The binder covers two exposed strand edges of its target, the largely hydrophobic surface between them, and an adjoining loop and short helix. The target is an RmlC-like cupin domain-containing protein from Penicillium, and the sequence used may represent a single domain.

Target sequence: MYSQTHFHSTTHEVLAVVAGRAKLCFGGEGNPGRFEPTVKRGDLIIVPAGVGHRLLRDEGDEAFQMVGSYPHNKEWDMCYGRPGEEEKVQQISQLPWFDQDPLYGENGPALRVH

Starting binder: QNPAIAYRVAELLVEDLKERLKDFPDVTISANVGFDDEGNLLGIVIEIDADEEIEDKVVKKILELLRERGFNLREDV

A model of the two together, with the target as the first chain:
Amino acid sequence: MYSQTHFHSTTHEVLAVVAGRAKLCFGGEGNPGRFEPTVKRGDLIIVPAGVGHRLLRDEGDEAFQMVGSYPHNKEWDMCYGRPGEEEKVQQISQLPWFDQDPLYGENGPALRVH
Amino acid sequence: QNPAIAYRVAELLVEDLKERLKDFPDVTISANVGFDDEGNLLGIVIEIDADEEIEDKVVKKILELLRERGFNLREDV
């Protein structure tokens, strides 16, 4: 995970921790309501579209590594909350929260929670 | 966003992962769900704890499950 706060305007992301342990930040470091979990090898992380996230601190004996993933039918981008990104940021509010189950796609259990 | 829906999604994902990983001994699966002050979802962490002897196999299985679901995998996130 990058050490600079970033988000994706197009899709949610599923991260798998494959090495190490680290403290992450979701929602931006300046946000008093931010979420700062410690994660380790074997954990899965679901990051909603538009949520800023970054690595705060590598805490393990081995280098922290993740494999990221996103649904095959979605586009991928990188946003940093900078001038010029306003159109992409507006698109986030138009994404359905669960147009696809984060692990199982269109027919997964997440689509049936209504 | 509705926090109850996020917790329900987390519960369903944990239950399915328990079924998918049931052949591994002593794997513990739970969820930690984070929200901002307005109740918007910031993220879901699914904690998967396994003994050192099997951890490599559990991680490989997790990556296999993502690939089988048609996810594009990336190391640069």

In the starting model, the binder's second strand pairs with target Leu44 and Ile46, and its third with target Gly68 and Tyr70. Its first helix lies against the region around target Tyr104, while its second crosses target Val18 and Arg41. All structures and outcomes here are computed, and none is confirmed by experiment. Each round edits the running best, initially the starting binder, and only edits from rounds with a predicted improvement are carried forward.

## Round 1

Asp16Phe + Asp51Ser changes a first-helix aspartate that hydrogen-bonds to target Tyr104 and a loop residue without lasting target contacts. It would seem that the pair leaves predicted affinity where it was. Binder Phe16 rests against target Leu103 and Tyr104, perhaps trading the hydrogen bond for packing of similar value.

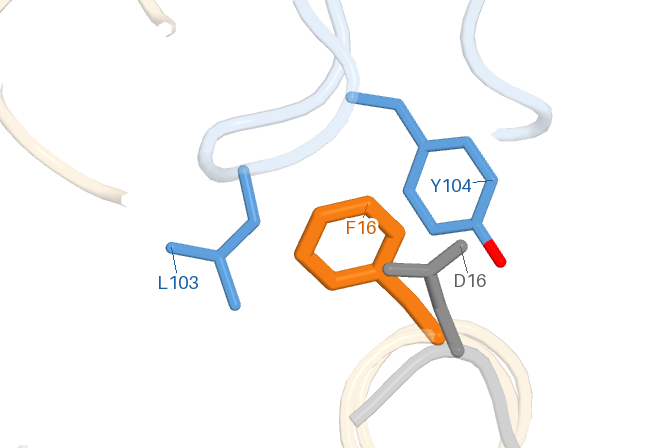
Asp16Phe is shown with the old side chain in gray, the new one in orange, and target Leu103 and Tyr104 in blue. Each close-up shows one of several predicted models, with close polar atoms joined by dashes; the text follows the consensus of the predictions, so the two can differ.

## Round 2

Leu12Met + Leu66Val alters two helical leucines, the first touching target Pro109 and the second grazing the target's sheet. What these edits do, basically, is leave modelled binding as it was. Binder Met12 also reaches target Val113, but several sheet contacts disappear, possibly cancelling any benefit.

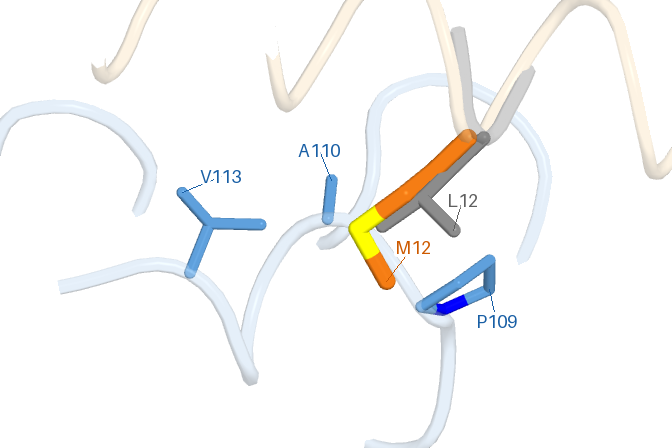
Leu12Met is shown with target Pro109, Ala110 and Val113.

## Round 3

Asn32Tyr + Glu47Lys replaces strand residues that touch target Phe35 and, faintly, Asp43. Relative to the running best, computed binding persists unchanged. Binder Tyr32 only brushes target Phe35, while binder Lys47 forms a salt bridge with target Asp43. Competition from water may limit the value of this charge pair.

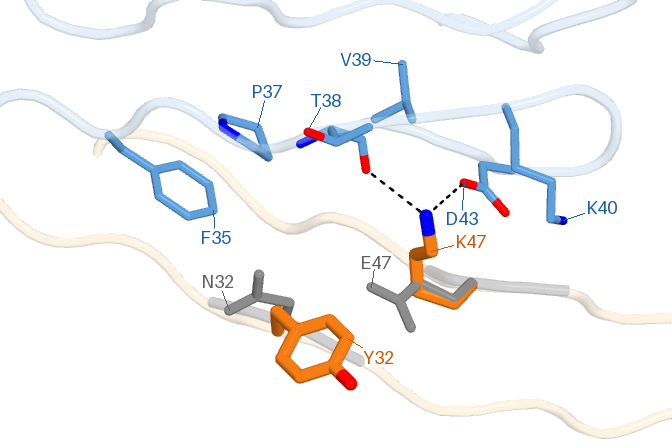
Asn32Tyr + Glu47Lys appears with target Phe35, Thr38 and Asp43.

## Round 4

Val9Ile + Asp36Glu + Arg69Ala edits a helical valine against target Ala110 and Val113, a loop aspartate near target Asn31, and a helical arginine against target Leu103 and Tyr104. In their presence, predicted binding appears unaffected. Binder Glu36 hydrogen-bonds to target Asn31, possibly offsetting reduced packing at the other two positions.

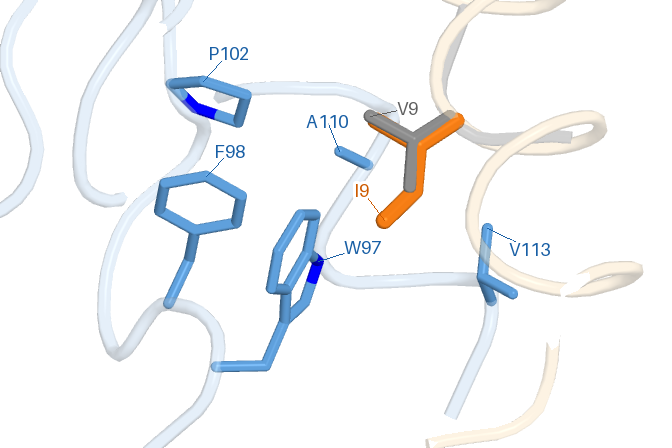
Val9Ile appears with target Trp97, Ala110 and Val113.

## Round 5

Ala6Pro + Asp37Glu + Leu42Asn changes a helical contact with target Trp97, a loop residue near target Pro32, and a strand leucine nestled among target Phe26, Phe35 and Val51. Following these edits, the modelled complex is about equally stable. Binder Pro6 loses its contact, Glu37 meets target Pro32, and binder Asn42 exchanges most of the leucine's packing for a hydrogen bond to the target Gly33 backbone. The leucine thus seems replaceable.

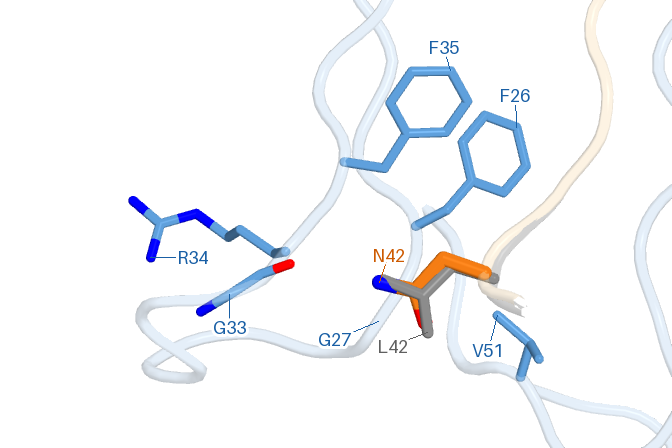
Leu42Asn is shown with target Phe26, Gly33, Phe35 and Val51.

## Round 6

Asp16Glu + Glu75Gln lengthens the hydrogen-bond partner of target Tyr104 and neutralizes a loop residue skimming target Met66. It would seem that predicted affinity stays where it was. Binder Glu16 touches target Tyr104 and Pro109 without the hydrogen bond, suggesting that bond contributes little.

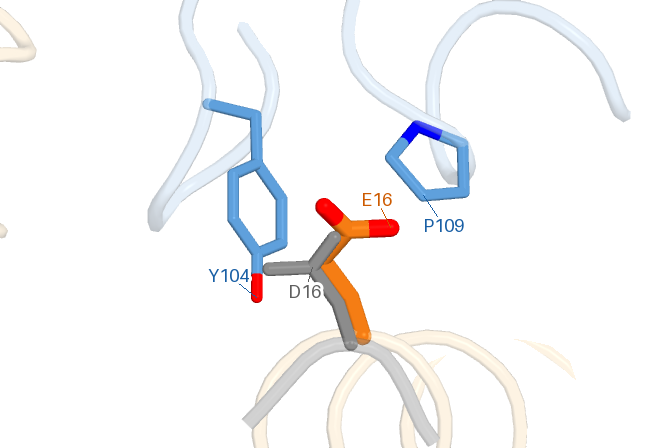
Asp16Glu is shown with target Tyr104 and Pro109.

## Round 7

Arg20Tyr + Arg74Asn replaces a helical arginine grazing target Tyr104 and a third-strand arginine lying across target Tyr70 and Trp76. What the pair does, basically, is leave expected binding as it was. Neither new side chain keeps those contacts, but binder Asn74 retains the backbone hydrogen bond to target Gly68, which may matter more.

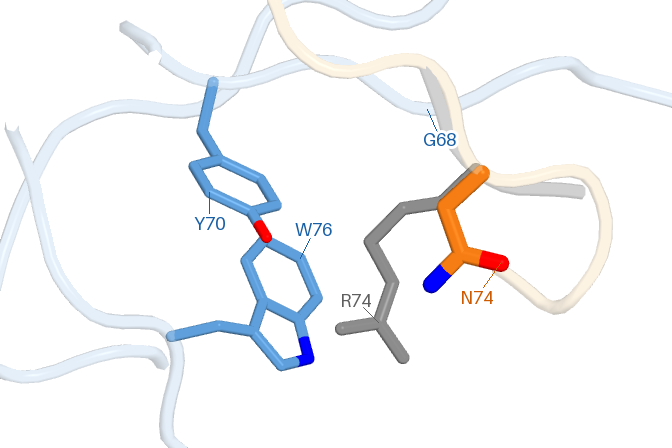
Arg74Asn appears with target Gly68, Tyr70 and Trp76.

## Round 8

Phe71Met + Glu75His changes a third-strand ring touching target Val14, Ser69 through Pro71, Pro102 and Leu103, and the loop residue near target Met66. Relative to the running best, predicted binding holds steady. Binder Met71 loses target Pro102 and Leu103, while binder His75 gains target Val67. Methionine may preserve enough of the ring's hydrophobic packing.

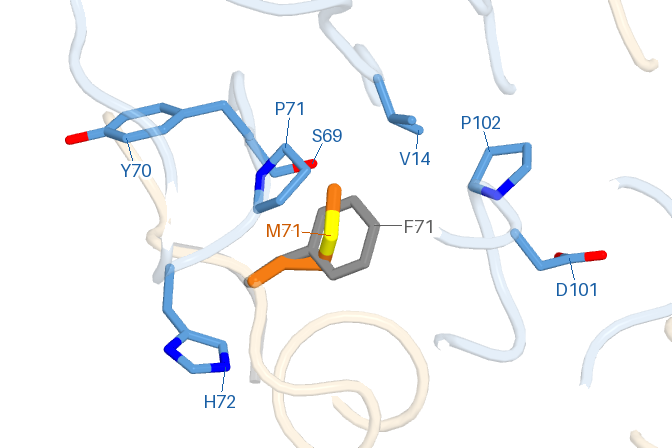
Phe71Met appears with target Val14, Tyr70, Pro71 and Pro102.

## Round 9

Arg20Tyr + Phe35Tyr alters helix and strand positions in glancing contact with target Tyr104 and Gly33, respectively. With both present, computed binding appears unaffected. The new tyrosines remain peripheral, which probably explains the indifference.

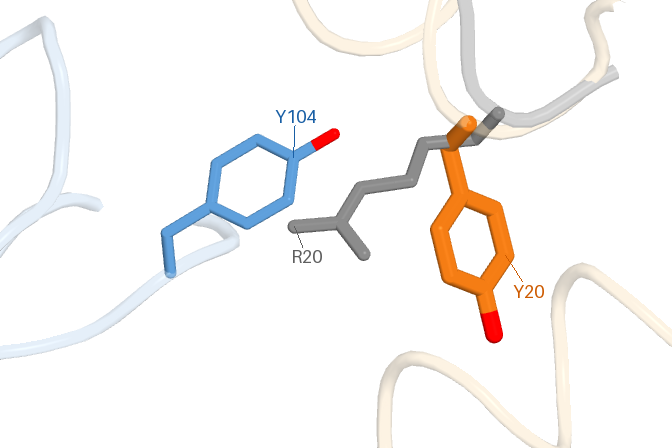
Arg20Tyr is shown with target Tyr104.

## Round 10

Arg8Leu + Leu63Met + Glu75Pro edits a first-helix contact with target Val113, a second-helix contact with target Val18 and Val67, and the loop beside target Met66. Afterwards, the predicted complex is about as stable as before. Binder Leu8 disengages, and Met63 swaps target Val18 for Ala16, apparently an even exchange of nonpolar neighbors.

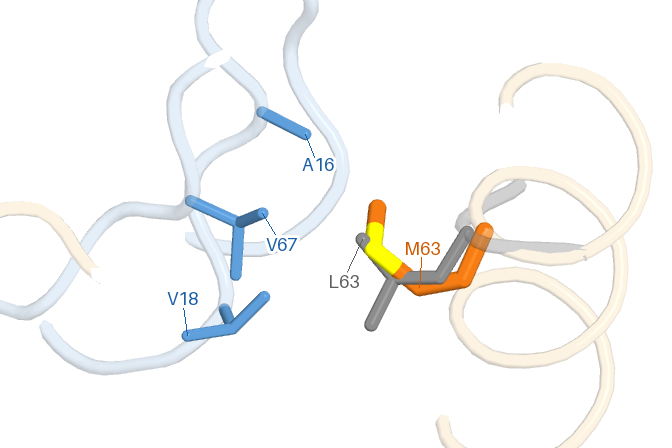
Leu63Met is shown with target Ala16, Val18 and Val67.

## Round 11

Ile48Met + Glu55Asp + Arg74Leu replaces a strand residue against target Leu44, a helical salt-bridge partner of target Arg41, and the arginine over target Tyr70 and Trp76. It would seem that the trio leaves modelled affinity where it was. Binder Met48 now touches target Gly42, and the shorter binder Asp55 loses the salt bridge. Binder Leu74 keeps both aromatic contacts, suggesting they need no positive charge.

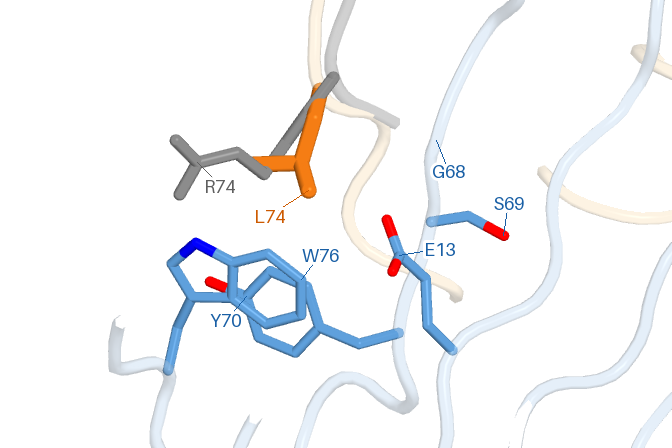
Arg74Leu appears with target Gly68, Tyr70 and Trp76.

## Round 12

Val9Ala + Gly43Leu trims the valine against target Ala110 and Val113 and replaces a second-strand glycine that scarcely reaches target Phe35, Ile46 and Pro48. What the pair does, basically, is boost predicted binding, and both edits enter the running best. Binder Leu43 settles against target Phe26, Phe35 and Ile45, whereas binder Ala9 only brushes target Pro109. Burying a hydrophobic patch that glycine cannot cover is the likely reason, although neither edit is tested alone.

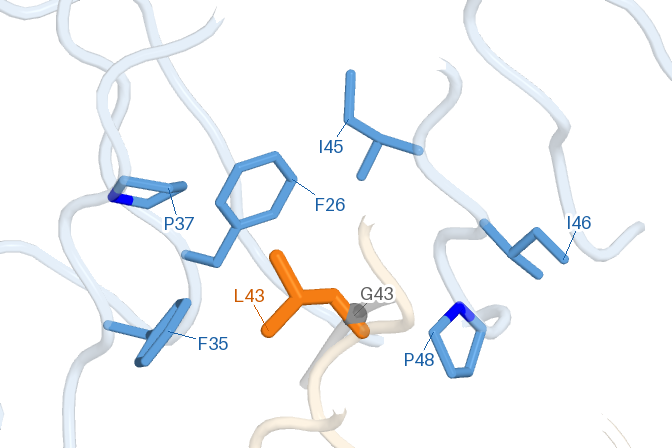
Gly43Leu appears with target Phe26, Phe35 and Ile45.

## Round 13

Asp16Phe + Glu52Asp + Glu55Met changes three helical acids. In the running best, the first two lack steady target contacts and the third forms a salt bridge with target Arg41. Relative to that design, predicted binding improves greatly, and all three edits are carried forward.

Binder Phe16 covers target Leu103 and Tyr104. Binder Asp52 takes over the salt bridge, while Met55 lies along target Arg41 and Gly42, plausibly adding packing without sacrificing charge pairing. Asp16Phe brings no evident gain in round 1, so the benefit may come from its companions or from the changed background, where binder Asp16 has no hydrogen bond to lose.

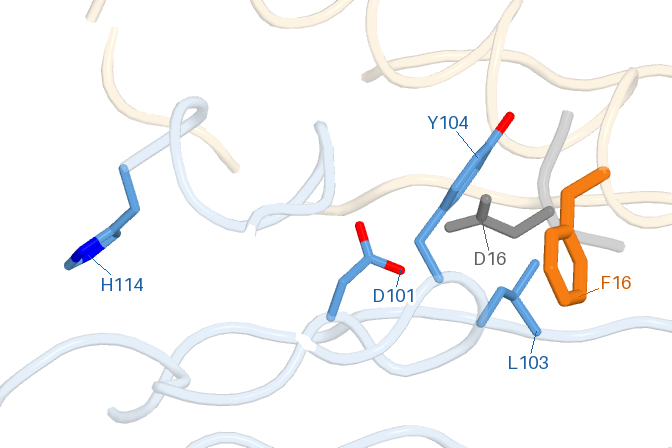
Asp16Phe is shown with target Asp101, Leu103, Tyr104 and His114.

## Round 14

Gly70Phe + Asn72Phe replaces a loop glycine whose backbone bonds to target His72 and a third-strand asparagine paired with target Tyr70. In their presence, predicted binding appears sharply diminished, and both are discarded. Binder Phe70 takes up much of the site previously held by binder Phe71, while binder Phe72 moves onto target Val67 and Ser69 and loses its backbone pairing. This suggests a strand slipping out of register, perhaps because the loop needs glycine's flexibility.

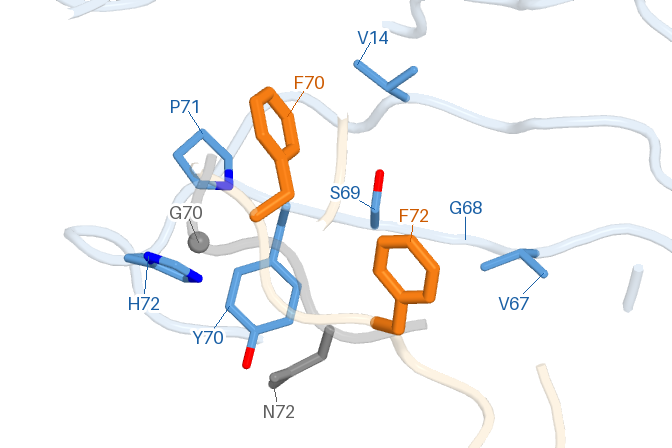
Gly70Phe + Asn72Phe is shown with target Val14 and Val67 through His72, the old binder overlaid on the new pose.

## Round 15

Leu42Tyr + Ile46Trp enlarges two second-strand residues, one touching target Arg34 and Val51, the other paired through its backbone with target Leu44. Following these edits, the modelled complex is less stable, so the running best stands. Binder Tyr42 meets target Phe26, Gly27 and Phe35, and binder Trp46 meets target Leu44, Ile46 and Leu103. However, binder Leu12 and Leu13 lose target Tyr104, suggesting that the added bulk displaces the first helix.

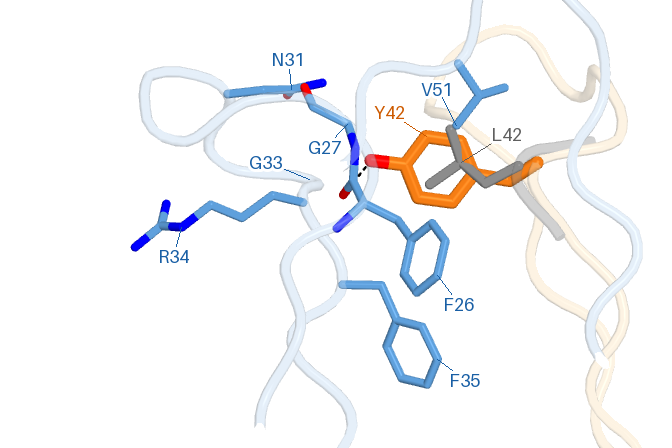
Leu42Tyr appears with target Phe26, Arg34, Phe35 and Val51.

## Round 16

Asp49Thr + Val59Phe changes a strand aspartate salt-bridged to target Lys40 and a second-helix valine against target Val18. It would seem that the pair leaves predicted affinity lower, and it is not kept. Binder Thr49 offers target Lys40 only a hydrogen bond, while binder Phe59 spreads over target Ala16 through Val18 and Gly42. First-helix contacts with target Tyr104 again fall away. Lost charge pairing, crowding or both could be responsible.

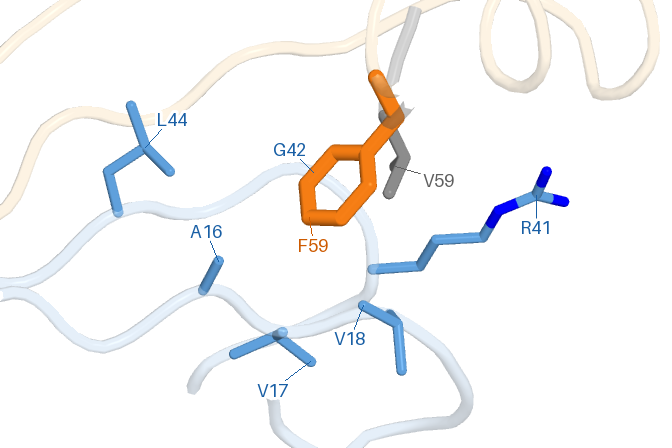
Val59Phe appears with target Ala16, Val17, Val18 and Gly42.

## What the predictions favor

The overall best design carries Val9Ala + Asp16Phe + Gly43Leu + Glu52Asp + Glu55Met. Its interface is modelled with confidence, and it is predicted to bind far better than the starting binder.

Final binder: QNPAIAYRAAELLVEFLKERLKDFPDVTISANVGFDDEGNLLLIVIEIDADDEIMDKVVKKILELLRERGFNLREDV

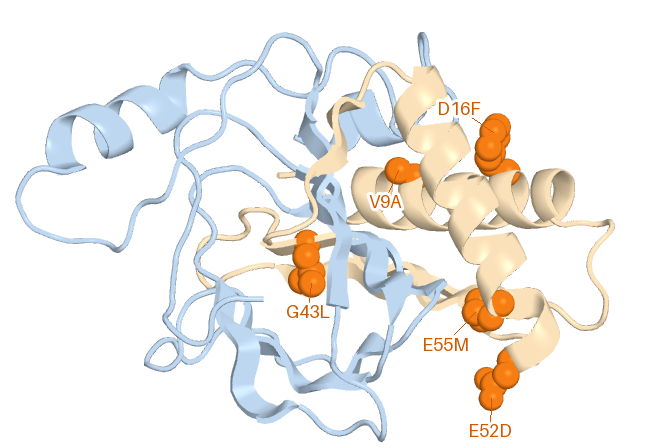
The final complex shows the target in pale blue and the binder in pale orange, with side chains that differ from the start as orange spheres.

The predictions favor backbone pairing along both target edges, through binder positions 44 to 48 and 70 to 74. Around this framework, they favor leucine at binder position 43 against target Phe26, Phe35 and Ile45, introduced together with alanine at binder position 9. They also favor, as a group, phenylalanine at binder position 16 over target Leu103 and Tyr104, and aspartate and methionine at binder positions 52 and 55 beside target Arg41. Binder positions 20, 74 and 75 tolerate varied side chains, with no evident gain.

The models argue against three paired changes in the binder: phenylalanines replacing Gly70 and Asn72, large aromatics at positions 42 and 46, and loss of the Asp49 charge alongside a ring at position 59. Each adds local contacts, but extra packing appears worthwhile only when strand register, charge pairing and the first helix's seat on target Tyr104 are preserved.